A nanobody against the sulfurtransferase TusA

The surface this nanobody covers on TusA runs from a helix across the edge of a beta sheet, mixing exposed isoleucines with charged and polar side chains. The target comes from Alphaproteobacteria. Every structure and outcome here is a computed view of the interface, with no lab measurement behind it.

Target sequence: MNCDKYYYRVIDLSGLRCPIPVLRLKKELNTEKSGSIIKVFTTDPATLKDFEIFCNKTGDIIIKSFKESDKFVFIIRKKDKL

Starting nanobody: EVQLVESGGGLVQTGDSLRLSCAASGSDLRYSAMAWFRQAPGKQRELVARVYPSGSANYADFAKVRFTISRDTAKQTVYLQMSSLRPEDTAVYYCAVYEEDGEYWGQGTQVTVSS

Folding the sequences together gives this model.
């Protein structure tokens, strides 16, 4: 399945270490529209827990996550107004 | 096509336990977040618990102590273990999976807790 069906804004946080990736995620999500999706790359394994904690507090949703090569990948939806 | 089927609901008494199951097809639970929601008559649907692909979970305050979300990714099934049930837990319970094009929902399973 090629990925061109879903357009994502891509944010590459590879090489950054705790706490920088979650601070950058916070900044990027603050400017995203409700319901928009971003794709985020990281390499620090602390992001697996840190991003979940952050999104649980803000209501943004990690809809998918997985490891690709030596990077962690997160597909995150900015909180919808219900 | 993503399809979700809930089961395990029923009529129980205050203090009983129940385990709900949600079988998923057309999605890969190794990579997708899943959740349980509930809706009582006349109320808005509310989150009960969410499980992330990492296996970690987030719970609504009312569920933190009494409910446990879990999954078996080999069976593509998510569970909700409910303990110490109370009449206020009476609701239709829905499972959901998160995908890029939106949430997919099951048809729900009724849980009724009598005093």
């Amino acid at each position: 399945m090629n990925c061109d069906k879903y357009y994502y804004r891509v944010i590459d946080l590879s090489g950054l270490r705790c706490p920088i990736p979650v601070l950058r995620l916070k900044k990027e999500l603050n400017t995203e529209k409700s319901g928009s999706i971003i794709k985020v790359f990281t390499t620090d394994p602390a992001t697996l827990k840190d991003f979940e904690i952050f999104c649980n507090k803000t209501g943004d949703i990690i809809i998918k996550s997985f490891k690709e090569s030596d990077k962690f990948v997160f597909i995150i939806r900015k909180k919808d107004k219900l | 096509e993503v399809q979700l089927v809930e089961s395990g609901g029923g009529l129980v008494q205050t203090g009983d336990s129940l385990r709900l199951s949600c079988a998923a097809s057309g999605s890969d639970l190794r990579y997708s977040a899943m959740a349980w929601f509930r809706q009582a008559p006349g109320k808005q649907r509310e989150l009960v618990a969410r499980v992330y692909p990492s296996g970690s979970a987030n719970y609504a305050d009312f569920a933190k102590v009494r409910f446990t979300i879990s999954r078996d990714t080999a069976k593509q099934t998510v569970y909700l273990q409910m303990s110490s049930l109370r009449p206020e837990d009476t609701a239709v319970y829905y499972c959901a999976v998160y995908e890029e094009d939106g949430e997919y929902w099951g048809q729900g399973t009724q849980v009724t807790v009598s005093s």

Residues are numbered sequentially along each chain, without an antibody numbering scheme. Mutations are always in the binder, and each variant is compared with the parent sequence, the best design up to that point.

In the binder's CDR2, N58 rests against target N56, while Y98 in CDR3 lies on target I61 and I63. Could N58D/Y98R cost the binder some of its grip? Prediction: yes, the grip loosens sharply. The model finds no convincing placement, and with two new charges it is unclear which matters.

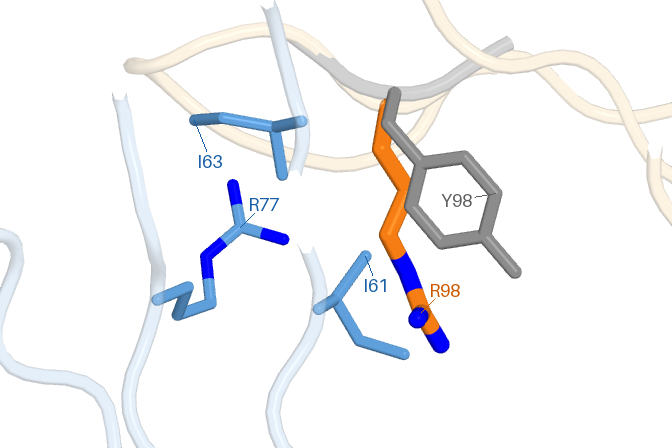
Y98R overlaid on the parent's pose near target I61, I63 and R77, with the old side chain gray, the new one orange and target residues blue. In every panel, a dashed line is a polar contact in that particular model; the text counts only contacts that most of the models share.

Is binding preserved, improved or reduced when Y98R alone replaces the ring on those isoleucines? Prediction: greatly reduced, again without a reliable pose. This mutation is enough to do the damage, probably because it puts a positive charge on a greasy patch near target R77.

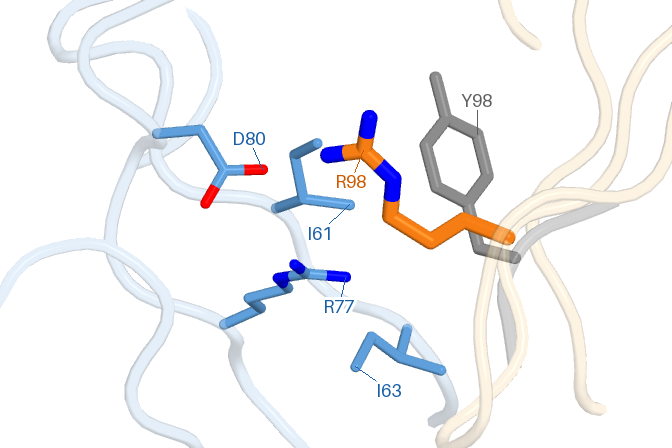
Y98R with target I61, I63, R77 and D80.

Binder S32 in CDR1 grazes target I63 and K64, and S54 in CDR2 hydrogen-bonds to target E52. Say we engineer in S32T/S54N: gain, loss or no real change? Prediction: a large loss, with no settled pose. Asparagine may reach the glutamate less well than a short hydroxyl, though neither mutation is tested alone.

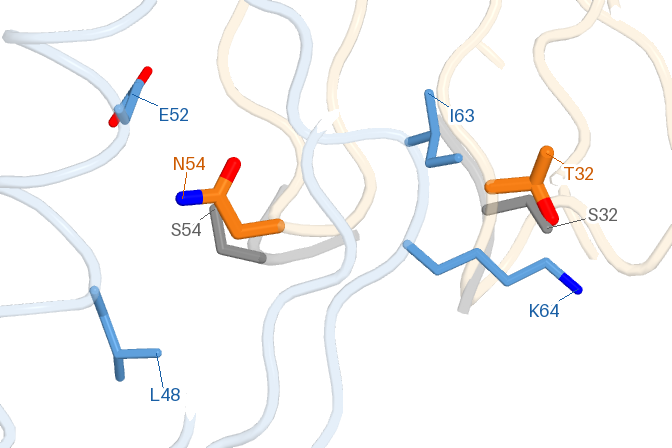
S32T/S54N with target L48, E52, I63 and K64.

The binder's R50, in CDR2, only brushes target N56 and I61, and N58 leans on that same asparagine. Could R50L/N58S weaken the hold? Prediction: yes, it weakens, and the placement becomes uncertain. Both side chains shorten, which may leave this part of the interface underfilled.

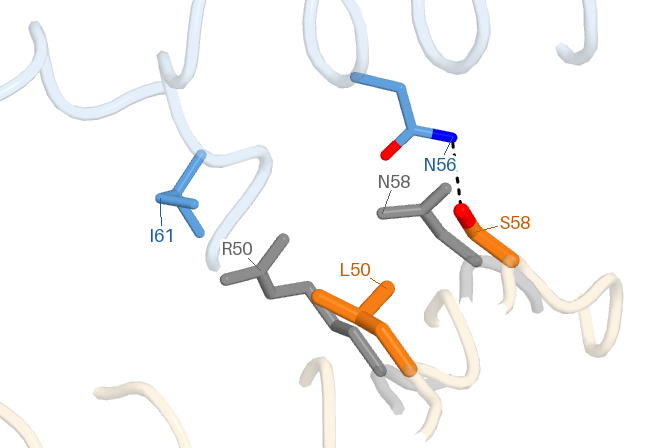
R50L/N58S with target N56 and I61.

Binder Y31 in CDR1 makes a backbone hydrogen bond with target S65 and lies against F66. Y52 in CDR2 packs on target E52, N56 and I62, and hydrogen-bonds to N56. How does binding fare after Y31E/Y52F? Prediction: reduced, with no dependable pose. Losing the ring at 31 or the hydroxyl at 52 could be responsible.

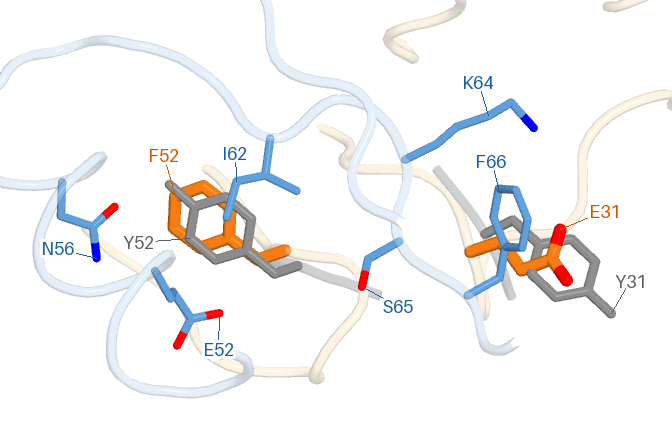
Y31E/Y52F with target E52, N56, I62, K64, S65 and F66.

Say we make only R50N, replacing the arginine that skims target N56 and I61. Gain, loss or no real change? Prediction: a loss, and the binder cannot be placed with confidence. The arginine evidently matters more than its light contacts suggest.

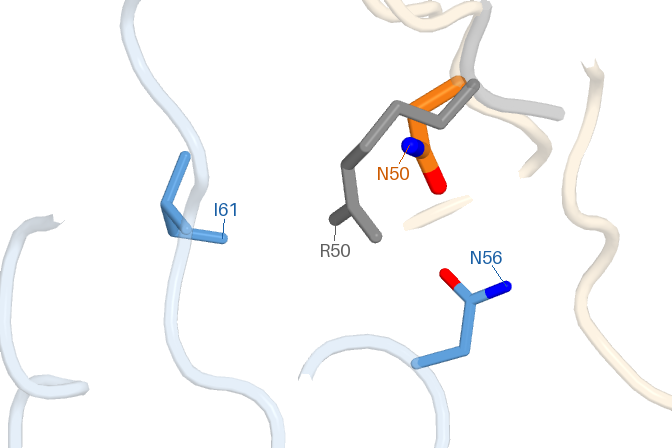
R50N with target N56 and I61.

Could R50E, reversing the charge beside those same target residues, loosen the grip? Prediction: yes, severely, with no trustworthy pose. The contacts do not explain this, but the arginine's length and charge may help organize the binder's own surface.

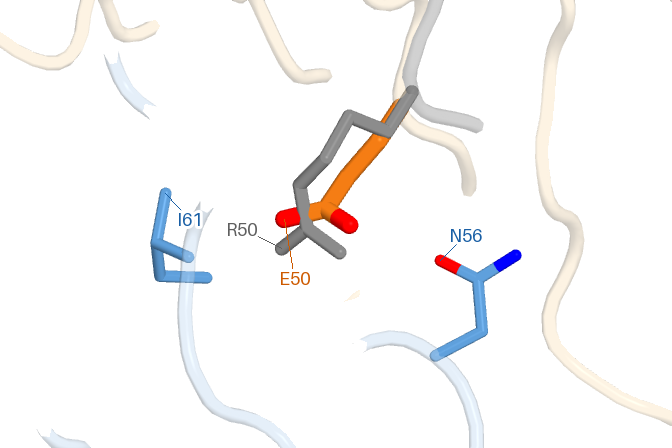
R50E with target N56 and I61.

Is binding preserved, improved or reduced by S32T/N58R, where the serine lightly touches target I63 and K64 and the asparagine packs on target N56? Prediction: preserved, so the parent sequence stays. T32 settles against target K64, while R58 merely grazes target N56 and G59. Since threonine is tolerated here, S54N becomes the likelier cause of the earlier loss.

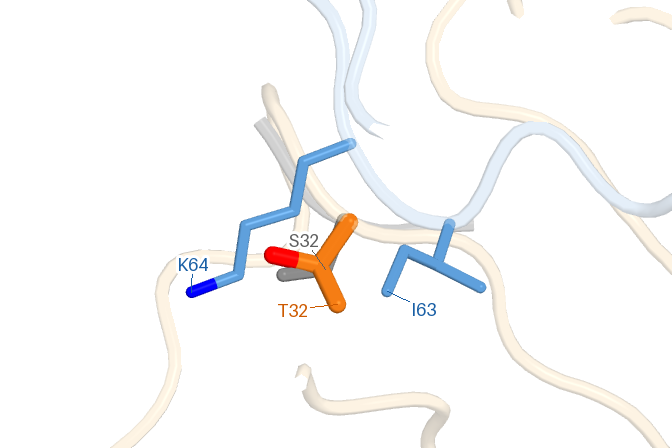
S32T with target I63 and K64.

Say we try S32N/S54T, changing the serine near target I63 and K64 and the one bonded to target E52. Gain, loss or no real change? Prediction: a gain, and this becomes the parent sequence. N32 packs on target K64, and T54 keeps the hydrogen bond. Binder P53 also meets target S65, and binder E100 reaches target I37 and I75. Slightly larger polar residues may seat the loops more snugly, but the credit belongs to the pair.

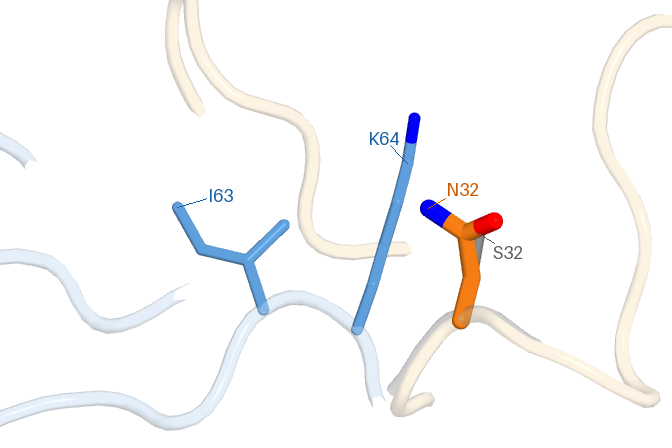
S32N with target I63 and K64.

Binder Y52 sits against target E52, N56 and I62, hydrogen-bonding to the asparagine. Could Y52W cost some grip? Prediction: yes, a great deal. Tryptophan keeps that packing and adds target I61, but loses the hydrogen bond. Binder N58 now bonds to target N56, while binder E100 leaves target I75. The larger ring probably shifts the fit unfavorably.

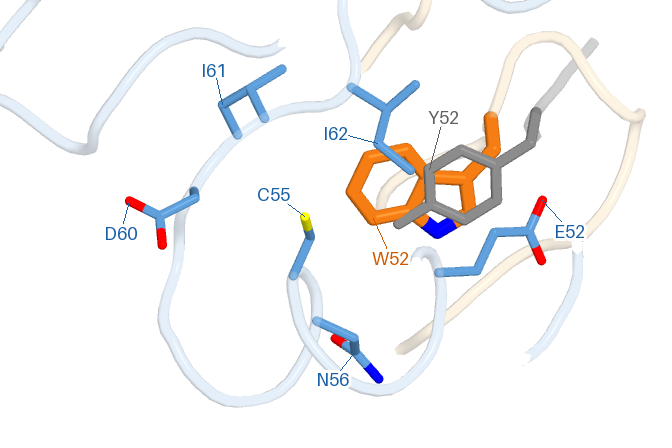
Y52W with target E52, C55, N56, D60, I61 and I62.

Does Y31R, at the residue that pairs with the backbone of target S65 and rests on F66, preserve, improve or reduce binding? Prediction: improved, and the mutation is carried forward. Both contacts survive, and binder D101 gains one with target Y6. Arginine's long stem can plausibly stand in for the ring, though the contacts do not fully explain the gain.

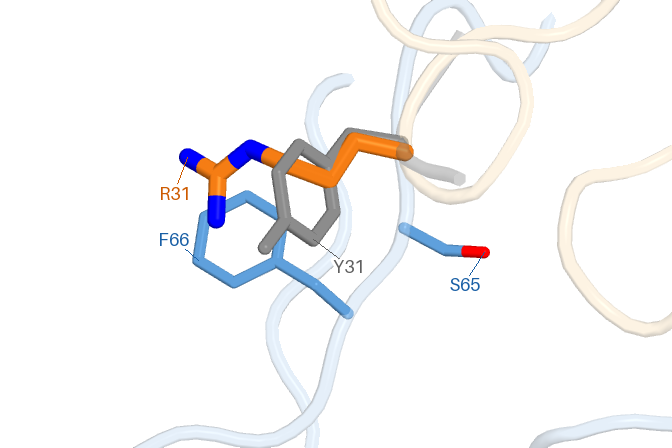
Y31R with target S65 and F66.

In CDR3, binder E99 forms a salt bridge with target K64 and a backbone hydrogen bond to R77. Say we change it along with the tyrosine on target E52, N56 and I62, making Y52R/E99V. Gain, loss or no real change? Prediction: a large loss, with no clear pose. A fitted ring and a charge pair disappear together, and either could account for it.

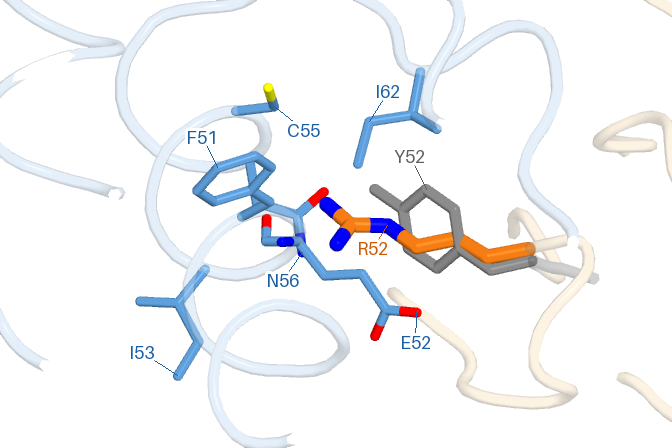
Y52R overlaid on the parent's pose, with target F51, E52, I53, C55, N56 and I62.

Further along CDR3, D101 touches target Y6 and E103 forms a salt bridge with target R77. Could D101L/E103Q weaken the hold? Prediction: yes, badly, leaving the placement unresolved. Removing two acids probably suits this basic part of the target poorly.

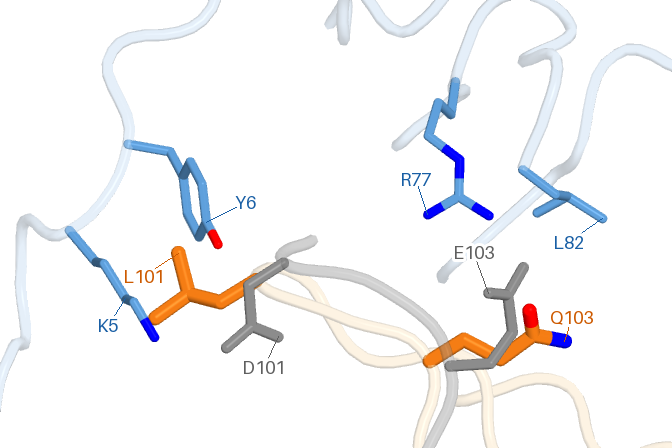
D101L/E103Q overlaid on the parent's pose, with target K5, Y6, R77 and L82.

Binder Y52 and N58 both press on target N56, with the tyrosine also covering target E52 and I62. Is binding preserved, improved or reduced by Y52P/N58H? Prediction: reduced. P52 retains only target E52, H58 hardly reaches target N56, and binder T54 loses a contact with target L48. Binder A33, R50 and P53 gain packing on target I63, I61 and K64 respectively, apparently too little to compensate.

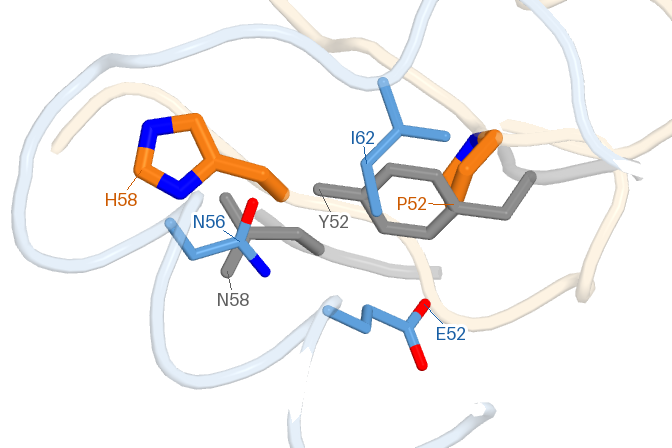
Y52P/N58H with target E52, N56 and I62.

Binder S56 in CDR2 also hydrogen-bonds to target E52. Say we make S56G: gain, loss or no real change? Prediction: no real change, and the parent keeps its serine. Glycine gives up the bond and only skims the glutamate, perhaps affordably because binder T54 can still serve it.

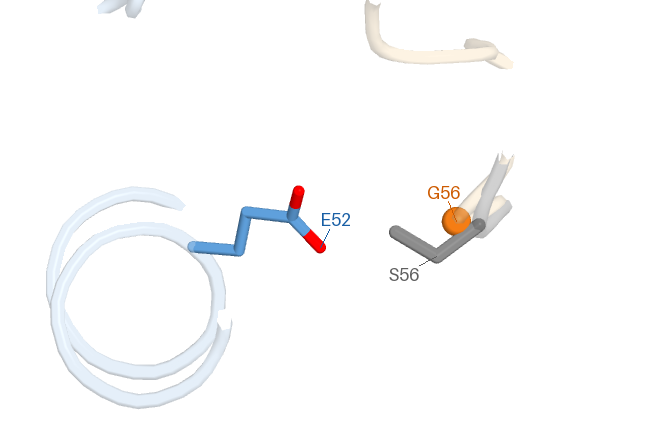
S56G with target E52.

Binder N32 packs on target K64, while E99 pairs with that lysine and bonds through its backbone to target R77. Could N32E/E99S loosen the grip? Prediction: yes, markedly, and no credible pose emerges. An acid at 32 apparently cannot replace the one at 99, or may do harm of its own.

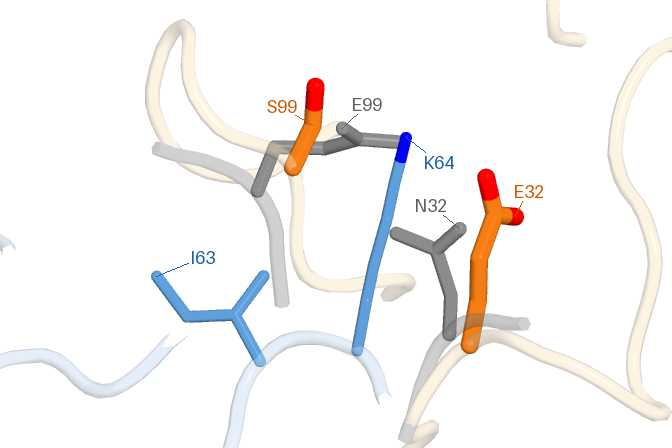
N32E/E99S with target I63 and K64.

Binder E100 packs on target Y6, Y8, I37, K64 and I75, with a hydrogen bond to Y8 and a salt bridge to K64. R50 lightly touches target N56 and I61. What does R50H/E100Q do to binding? Prediction: greatly reduced, with the pose in doubt. Losing the salt bridge may hurt, but the other replacements at 50 suggest that histidine could also be to blame.

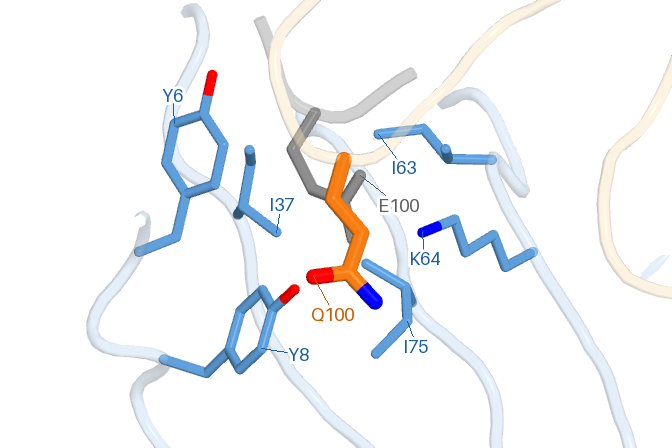
E100Q overlaid on the parent's pose, with target Y6, Y8, I37, I63, K64 and I75.

In CDR2, P53 lies against target S65 and N58 against target N56. Say we introduce P53A/N58L: gain, loss or no real change? Prediction: a gain, and both mutations are kept. The new residues hold the same partners, and binder R50 now packs on target I61, although binder T54 leaves target L48. Alanine may relax the loop and leucine may offer a better packing surface, but their effects are not separated.

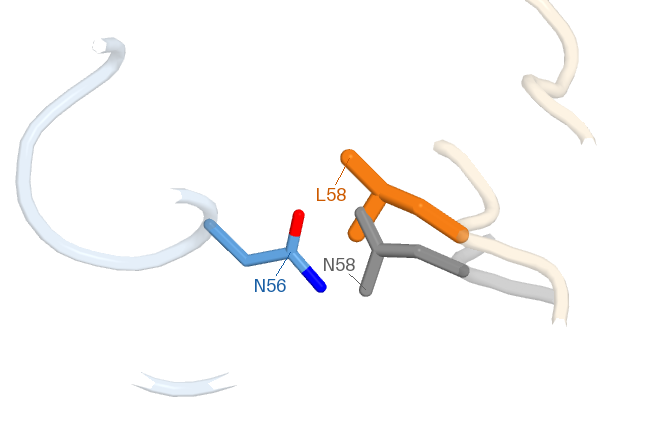
N58L with target N56.

That variant is the best overall. It carries Y31R/S32N/P53A/S54T/N58L, has a confidently modelled interface and is predicted to bind far better than the starting nanobody.

Final sequence: EVQLVESGGGLVQTGDSLRLSCAASGSDLRRNAMAWFRQAPGKQRELVARVYATGSALYADFAKVRFTISRDTAKQTVYLQMSSLRPEDTAVYYCAVYEEDGEYWGQGTQVTVSS

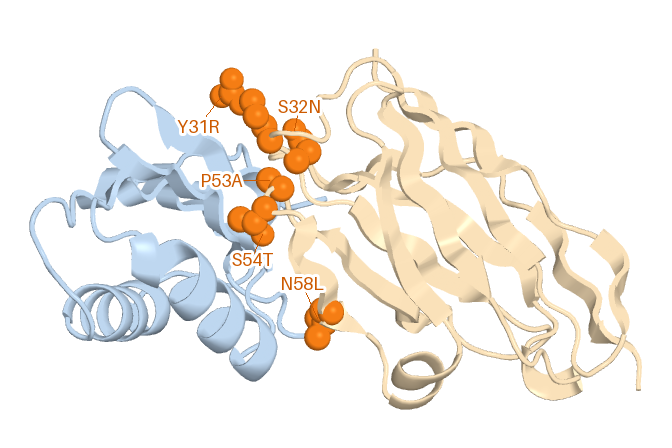
The whole final complex, with the target pale blue, the binder pale orange and the side chains that differ from the start as orange spheres.

The predictions favor a binder whose CDR1 pairs backbone to backbone with the target's strand edge, through position 31 at target S65 and A33 at target I63. Arginine is preferred to tyrosine at 31, against target F66. Binder Y98 covers target I61 and I63, where arginine is best avoided. The CDR3 acids E99, E100 and E103 meet target K64 and R77. Every variant that removes one is predicted to bind much worse, though each also carries another mutation.

On the helix side, the predictions favor tyrosine at binder position 52, against target E52 and N56, and a small hydroxyl at 54 for target E52. The hydroxyl at 56 looks dispensable. Binder positions 32, 53 and 58 leave room for tuning, with asparagine, alanine and leucine in the best combination. Avoid enlarging binder Y52 to tryptophan, and keep binder R50, since every variant lacking it fares worse despite its modest contact with the target.